Client: The target is a FlgD/Vpr Ig-like domain-containing protein from a candidate division KSB1 bacterium: MARRLHDPGDLPKSFDDEEVISDQSPVTSYELSQNYPNPFNPSTTISFQLPVISEVLLSIFNTNGQLVKKLAAGEMGPGRHNLVWDATDARGQRVASGVYLYVLKAGDPSAGSGRGFTAQRKLVLMK

The starting binder is a nanobody: QVQLVESGGGLVQPGRSLRLSCAASGYNFSNLMMAWYRQAPGKQRELVASIFSDDLIKYADSVKGRFTISRDNGKNTVYLQMNSLKPEDTAVYYCNVGLGIYWGQGTQVTVSS

This is the structural model for those sequences.
Amino acid sequence: MARRLHDPGDLPKSFDDEEVISDQSPVTSYELSQNYPNPFNPSTTISFQLPVISEVLLSIFNTNGQLVKKLAAGEMGPGRHNLVWDATDARGQRVASGVYLYVLKAGDPSAGSGRGFTAQRKLVLMK
Amino acid sequence: QVQLVESGGGLVQPGRSLRLSCAASGYNFSNLMMAWYRQAPGKQRELVASIFSDDLIKYADSVKGRFTISRDNGKNTVYLQMNSLKPEDTAVYYCNVGLGIYWGQGTQVTVSS
């Protein structure tokens, strides 16, 4: 018995009033999206969804498995989230062109580690 | 609940082969990096091989040309074929999924005459 929450024909308000509301749908699942742009220079946006309040870790790694930077760590509410990576490491230094991986670990804070969501994707820095 | 179970370790003579397996359960890991690490007594744990996809595979220099990592996403399993084993390969081998998020219990590999 699914109910339609939004009519596709509804138009959002203008930019000077409110952000686009017609795209607001309940988030029902964990998801890690492909970064955009990809390849990227000098920065890219990483998007993910949380269906419930979650303990989140989103990290950038090189292909040797070494941590480059943590973009998010801690408790985050349900919904869509966007993080920007500017191709710098934890010391603020620019990293080399190439392939990197971003890893999302997210889970219900009240559930043990075995109930979380883990996903990763690759991104391409082309300076 | 995520579980990683390594198998295939043992005692072998130098020059022989072993095939390690790590079966992962509790979630679909086809989009996660899978890896083998090893730790010899008194040494730090080191990366042996990692695989994200058929075109993103890494090996430690000490095992290139002798070891082959592969995965079967349908079985949620990563393998390490270890050929031309040397005494220096003696270690506990650990399966890793998700770039350090999930670890197996380890399987002992001993290469000695």
């Amino acid at each position: 018995m699914a109910r339609r929450l939004h009519d596709p024909g509804d138009l959002p308000k203008s930019f000077d009033d409110e952000e686009v509301i017609s795209d607001q749908s309940p988030v029902t699942s964990y998801e890690l999206s492909q970064n955009y742009p990809n390849p990227f220079n000098p920065s890219t946006t990483i998007s993910f969804q949380l269906p419930v309040i979650s303990e989140v870790l989103l990290s950038i790694f090189n292909t040797n498995g070494q941590l480059v930077k943590k973009l998010a760590a801690g408790e985050m509410g349900p919904g869509r989230h966007n993080l920007v990576w500017d191709a710098t490491d934890a010391r603020g230094q620019r990293v080399a062109s190439g392939v990197y991986l971003y890893v999302l670990k997210a889970g219900d804070p009240s559930a043990g580690s075995g109930r979380g969501f883990t996903a990763q994707r690759k991104l391409v820095l082309m300076k | 609940q995520v579980q990683l179970v390594e198998s295939g370790g043992g005692l072998v003579q130098p020059g022989r082969s072993l095939r390690l397996s790590c079966a992962a359960s509790g979630y679909n890991f086809s989009n996660l990096m899978m890896a083998w690490y090893r730790q010899a007594p008194g040494k730090q744990r080191e990366l042996v091989a990692s695989i994200f996809s058929d075109d993103l595979i890494k090996y430690a220099d000490s095992v290139k040309g002798r070891f082959t990592i592969s995965r079967d996403n349908g079985k949620n399993t990563v393998y390490l074929q270890m050929n031309s084993l040397k005494p220096e390969d003696t270690a506990v081998y650990y399966c890793n999924v998700g770039l350090g998020i999930y670890w197996g219990q380890g399987t002992q590999v001993t290469v000695s005459s």

Where do they meet?

Consultant: On target strands carrying Phe61, Val99, Leu101, Val103, Lys105 and Phe117 through Lys122, with nearby loop residues including Thr63, Asn64 and Gly65. Every structure and outcome here is computed, with nothing measured. Nanobody numbering is sequential. Substitutions are always in the binder, and each design is built on and compared with the incumbent, the best so far.

Client: What does Phe52→Tyr + Gly98→Ala + Tyr102→His do? Phe52 rests against target Leu101, Gln120 and Lys122, Gly98 grazes Val103 and Gln120, and Tyr102 hydrogen-bonds to Thr118.

Consultant: Predicted binding is weaker, and no reliable pose emerges. A hydroxyl at 52 may be awkward to bury, or histidine too short to reach target Thr118, but the substitutions cannot be separated here.

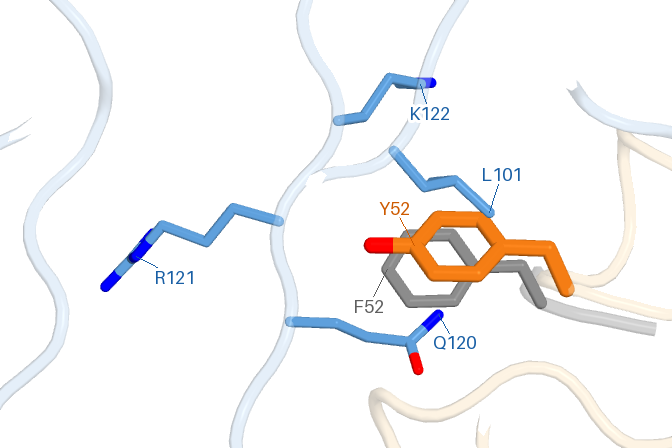
Phe52→Tyr near target Leu101, Gln120 and Lys122, with the old side chain gray, the new one orange and target residues blue. Here and below, any dashes link polar atoms that lie close in one sampled model; a bond that most other predictions lack is treated as absent in the text.

Client: And Asn31→Gly + Met33→Thr + Gly98→Ala? Asn31 brushes target Ala119 and Gln120, Met33 lies against Leu101 with a backbone hydrogen bond to Gln120, and Gly98 grazes Val103 and Gln120.

Consultant: Computed binding goes up sharply, making this the incumbent. Thr33 keeps the backbone bond and adds another hydrogen bond to target Gln120, while Gly31 and Ala98 make only glancing contact. Binder Tyr27 now packs against target Thr118 and binder Leu56 against target Leu101, though Phe52 leaves target Lys122. A short polar residue at 33 may seat the binder more closely, but the gain belongs to the three together.

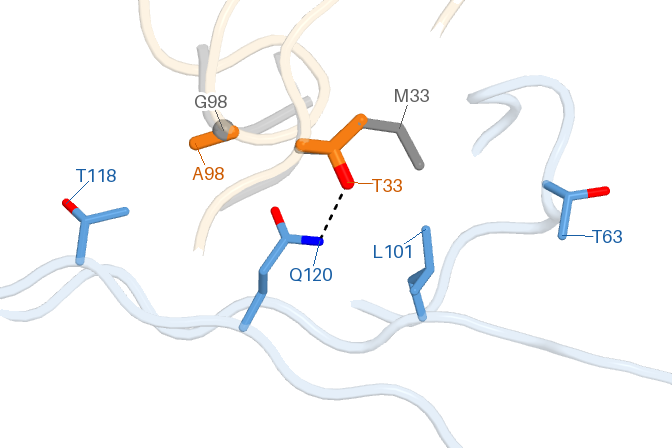
Met33→Thr and Gly98→Ala with target Thr63, Leu101, Thr118 and Gln120.

Client: What about Tyr27→Ser + Ser50→Met + Phe52→Pro? Tyr27 lies on target Thr118 and hydrogen-bonds to its backbone, Ser50 skims Thr63, and Phe52 covers Leu101 and Gln120.

Consultant: The predicted effect is strongly negative, with no dependable placement. Two aromatic contacts are removed at once, and proline may also distort CDR2.

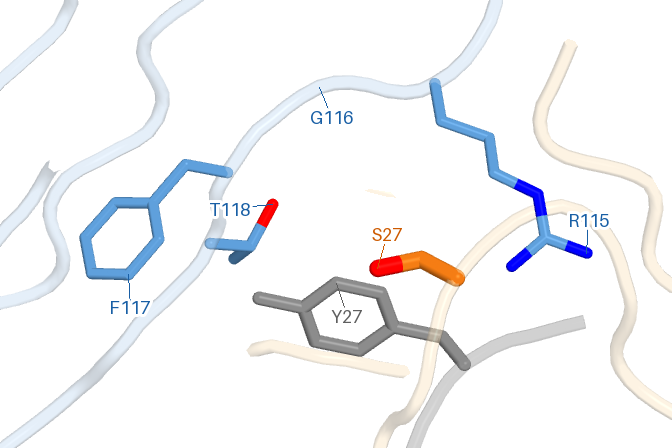
Tyr27→Ser near target Gly116, Phe117 and Thr118.

Client: Take Leu32→Asn + Ser50→Tyr + Leu99→Tyr. Leu32 lies along target Thr118, Ala119 and Gln120, Ser50 skims Thr63, and Leu99 contacts Phe61, Leu101, Val103 and Gln120.

Consultant: That is computed to be highly unfavorable, and the pose becomes uncertain. Asparagine gives up nonpolar surface, while either tyrosine could crowd the interface.

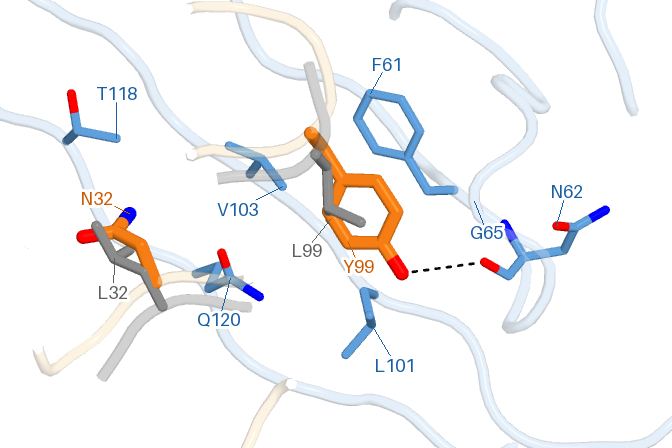
Leu99→Tyr and Leu32→Asn with target Phe61, Leu101, Thr118 and Gln120.

Client: How does Leu32→Ser + Lys58→Asp + Leu99→Trp fare? Leu32 covers target Thr118 to Gln120, Lys58 brushes Thr63 and Asn64, and Leu99 fills the patch around Phe61.

Consultant: Predicted binding is much weaker, without a credible pose. Serine may leave a gap and tryptophan may overfill the patch. The charge reversal's share is unknown.

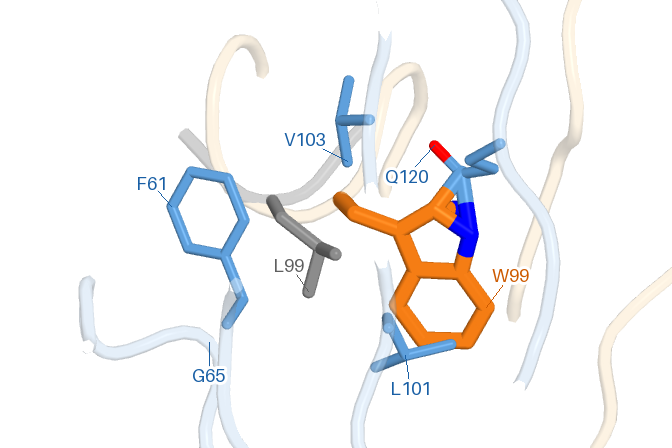
Leu99→Trp among target Phe61, Leu101 and Val103.

Client: And Ala98→Asn alone? The alanine lightly touches target Val103, Thr118 and Gln120.

Consultant: It is predicted to destabilize the complex severely, leaving no trustworthy pose. Light contact need not mean spare room: a larger, polar amide probably fits poorly at the base of CDR3.

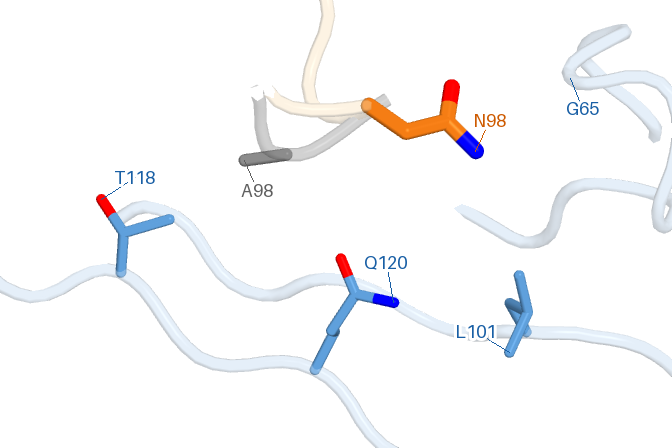
Ala98→Asn overlaid on the incumbent's pose, near target Leu101, Thr118 and Gln120.

Client: What happens with Ser50→Gln, where serine only skims target Thr63?

Consultant: Computed binding goes down steeply, and the binder's position is unresolved. Glutamine may be too long for the space beside that target loop.

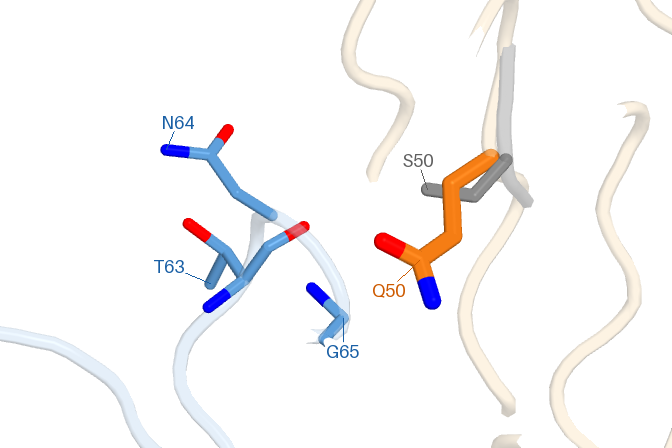
Ser50→Gln overlaid on the incumbent's pose, beside target Thr63, Asn64 and Gly65.

Client: What about Phe52→Tyr by itself? The ring sits on target Leu101 and Gln120.

Consultant: The predicted effect is markedly negative, with no convincing pose. The only addition is a hydroxyl, which suggests that the ring's tip lacks either room or a hydrogen-bond partner.

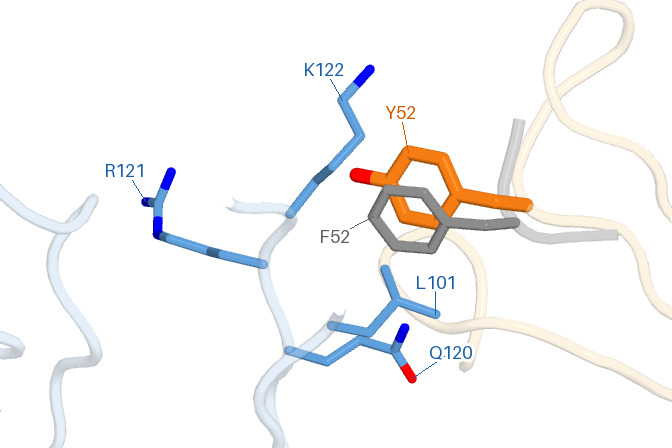
Phe52→Tyr overlaid on the incumbent's pose, near target Leu101, Gln120 and Lys122.

Client: Consider Tyr27→Ile + Ser50→Val + Leu99→Arg. Tyr27 bonds to the backbone of target Thr118, Ser50 skims Thr63, and Leu99 meets Phe61, Leu101, Val103 and Gln120.

Consultant: Predicted binding is far weaker, and no pose is reliable. Arginine would bring a charge into a hydrophobic patch, and isoleucine cannot replace tyrosine's side-chain hydrogen bonding.

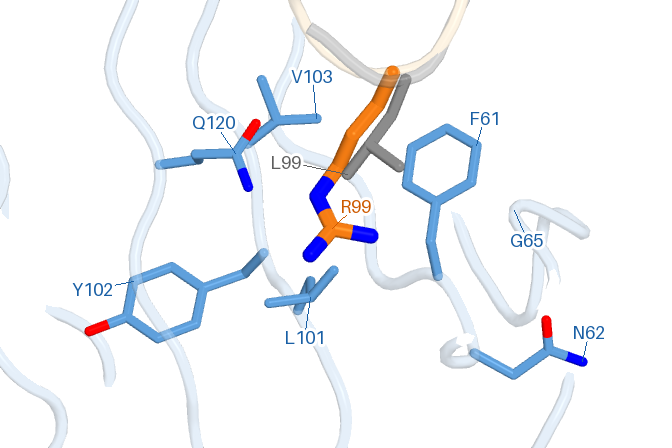
Leu99→Arg overlaid on the incumbent's pose, among target Phe61, Leu101 and Val103.

Client: And Ser50→Glu + Phe52→Tyr + Tyr102→Phe? Ser50 skims target Thr63, Phe52 covers Leu101 and Gln120, and Tyr102 both leans on and hydrogen-bonds to Thr118.

Consultant: This is computed to be very unfavorable, with the placement in doubt. Phe52→Tyr could account for that alone, so the cost of removing the hydroxyl at 102 stays open.

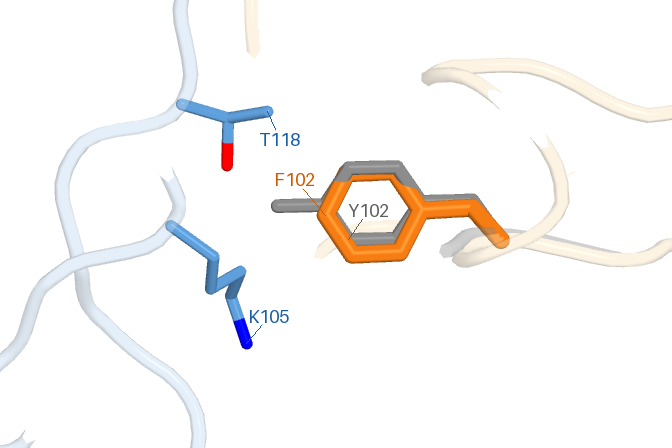
Tyr102→Phe overlaid on the incumbent's pose, near target Lys105 and Thr118.

Client: What does Leu56→Tyr do? The leucine nestles against target Thr63 and Leu101.

Consultant: Computed binding goes down a long way, and no clear pose remains. A long, rigid ring with a polar tip probably cannot tuck in as leucine does.

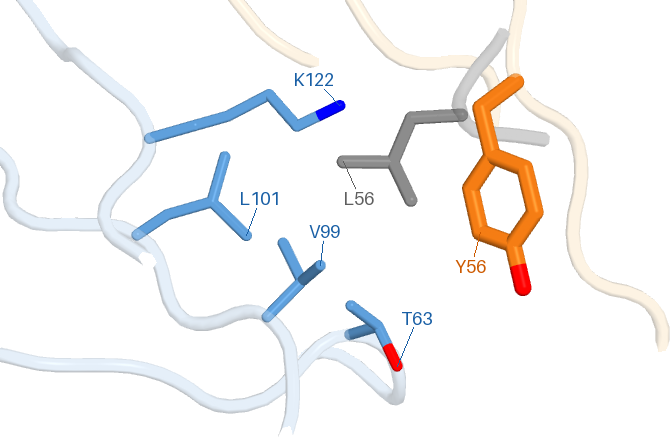
Leu56→Tyr near target Thr63, Val99, Leu101 and Lys122.

Client: How about Ser50→Asn, at the serine that skims target Thr63?

Consultant: It is predicted to stabilize the complex and becomes the incumbent. Asn50 hydrogen-bonds to the backbone of target Thr63. Its amide seems to have just the reach required, whereas serine falls short and glutamine, one carbon longer than asparagine, may overshoot.

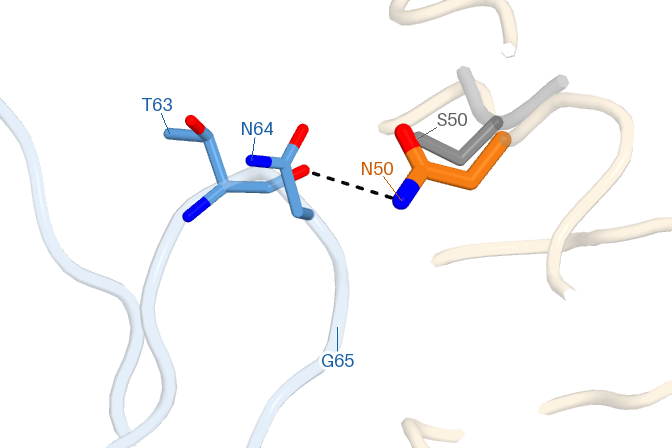
Ser50→Asn beside target Thr63, Asn64 and Gly65.

Client: And Gly31→Asn, restoring the starting residue? Glycine just brushes target Gln120.

Consultant: Predicted binding is essentially unchanged, so the incumbent keeps Gly31. Asparagine brushes target Gln120 just as lightly. This suggests that the earlier triple gain came mainly from Thr33, Ala98 or both.

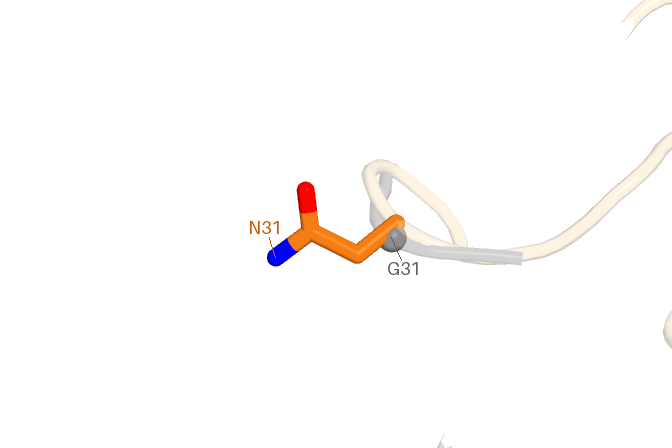
Gly31→Asn, with no target residue near enough to be drawn.

Client: What of Leu99→Ile? In the incumbent, leucine contacts target Phe61, Leu101 and Gln120.

Consultant: The predicted effect is strongly negative. Isoleucine keeps target Phe61 and Leu101 but trades Gln120 for Gly65, and binder Leu56 loses target Thr63. Branching nearer the backbone may shift the fit, so equal size and hydrophobicity appear insufficient.

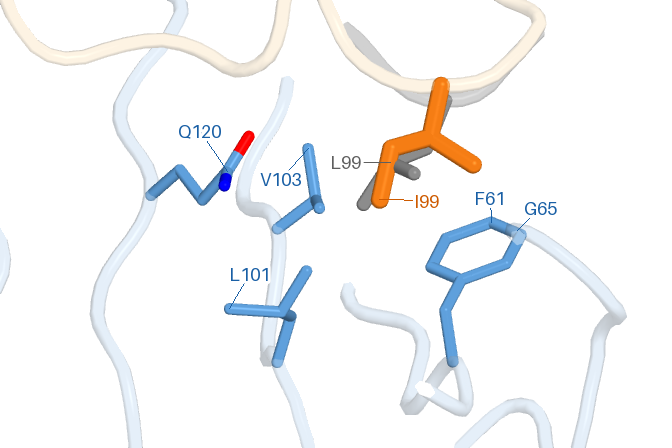
Leu99→Ile among target Phe61, Gly65, Leu101 and Gln120.

Client: Take Tyr27→Arg + Leu56→Val + Leu99→Phe. Tyr27 holds target Thr118, Leu56 rests on Thr63, and Leu99 contacts Phe61, Leu101 and Gln120.

Consultant: Predicted binding is much weaker, with no believable pose. Phenylalanine may miss the shape required at 99, though losing the ring at 27 or shortening 56 could also matter.

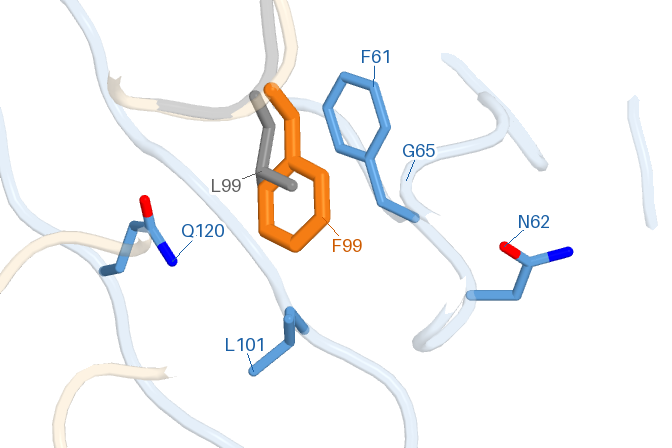
Leu99→Phe overlaid on the incumbent's pose, near target Phe61, Leu101 and Gln120.

Client: And Thr33→Tyr + Asn50→His + Phe52→Leu? Thr33 hydrogen-bonds to target Gln120, Asn50 to the Thr63 backbone, and Phe52 covers Leu101 and Gln120.

Consultant: That is predicted to destabilize the complex greatly, and the pose is uncertain. Rings replace two compact hydrogen-bonding residues, while leucine offers less surface at 52. Any of these could be responsible.

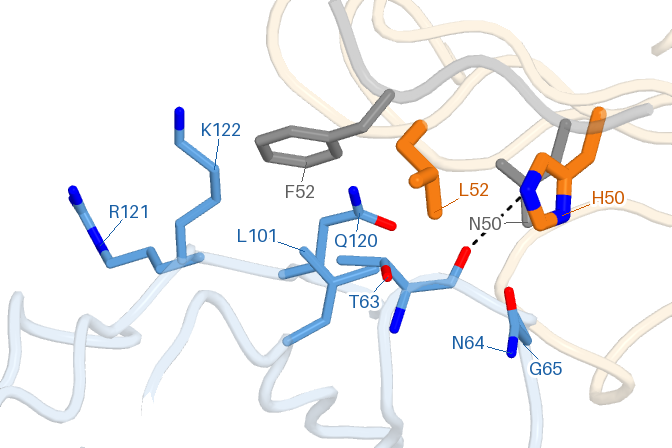
Phe52→Leu and Asn50→His with target Thr63, Leu101 and Gln120.

Client: What about Tyr27→Leu + Leu32→His + Leu56→Tyr? Tyr27 holds target Thr118, Leu32 spans Thr118 to Gln120, and Leu56 rests on Thr63.

Consultant: Computed binding goes down heavily, leaving the placement unresolved. Leu56→Tyr is already unfavorable alone in an earlier incumbent, so this says little about the two CDR1 substitutions.

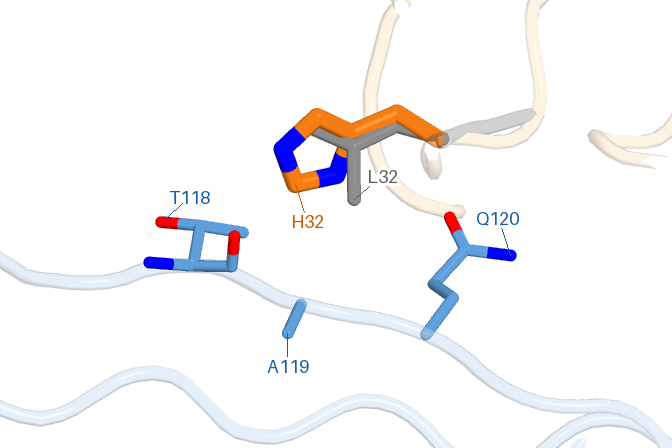
Leu32→His overlaid on the incumbent's pose, beside target Thr118, Ala119 and Gln120.

Client: And Phe52→Tyr + Lys58→Ile + Ile101→Glu? Phe52 covers target Leu101 and Gln120, Lys58 lies against Thr63, and Ile101 against Lys105.

Consultant: The combination is computed to be highly unfavorable, with no dependable pose. Glutamate could in principle pair with target Lys105, but Phe52→Tyr may mask any benefit.

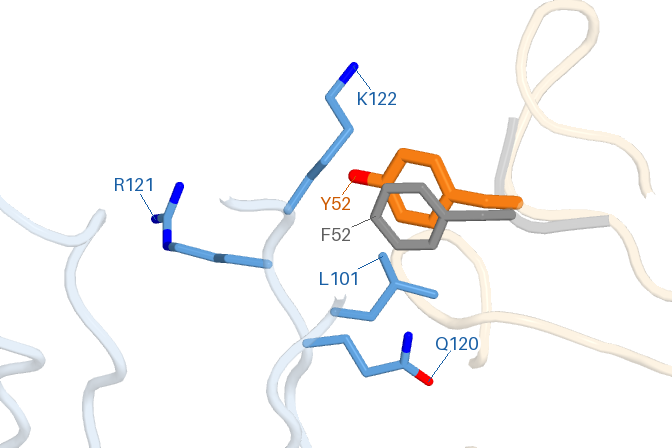
Phe52→Tyr overlaid on the incumbent's pose, near target Leu101, Gln120 and Lys122.

Client: Which design comes out best overall?

Consultant: The one carrying Asn31→Gly + Met33→Thr + Ser50→Asn + Gly98→Ala. Its predicted binding is far stronger than the starting nanobody's, and its interface is modelled with confidence. Its sequence is: QVQLVESGGGLVQPGRSLRLSCAASGYNFSGLTMAWYRQAPGKQRELVANIFSDDLIKYADSVKGRFTISRDNGKNTVYLQMNSLKPEDTAVYYCNVALGIYWGQGTQVTVSS

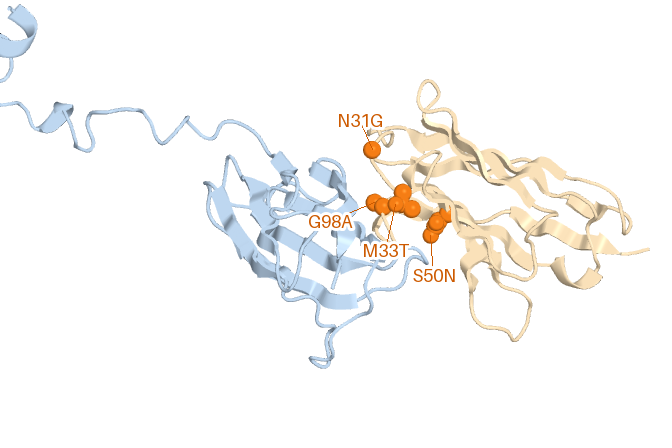
The whole final complex, with the target pale blue, the binder pale orange and side chains that differ from the start as orange spheres.

Client: So what does this target want from a binder?

Consultant: The predictions favor a closely fitted hydrophobic center, with binder Leu99 against target Phe61, Leu101 and Gln120, and Phe52 against target Leu101 and Gln120. A small residue suits binder position 98, and position 31 accepts glycine or asparagine.

Around that center they favor short polar side chains: Thr33 bonding to target Gln120 and Asn50 to the target Thr63 backbone. Binder Leu56 and Lys58 also rest on that threonine, and framework Leu47 meets target Asn64. On the other side, binder Tyr27 and Tyr102 pack and hydrogen-bond at target Thr118, Leu32 follows the same strand, and Ile101 meets target Lys105. Those four, like Lys58, change only in combinations, so their individual importance is less certain.

The clearest things to avoid are tyrosine at binder position 52 or 56, glutamine at 50, asparagine at 98 and even isoleucine at 99, each strongly unfavorable alone in the predictions. Aromatic or charged residues at 99 also appear only in designs with much weaker predicted binding. The site seems to reward precise shape and reach over added bulk.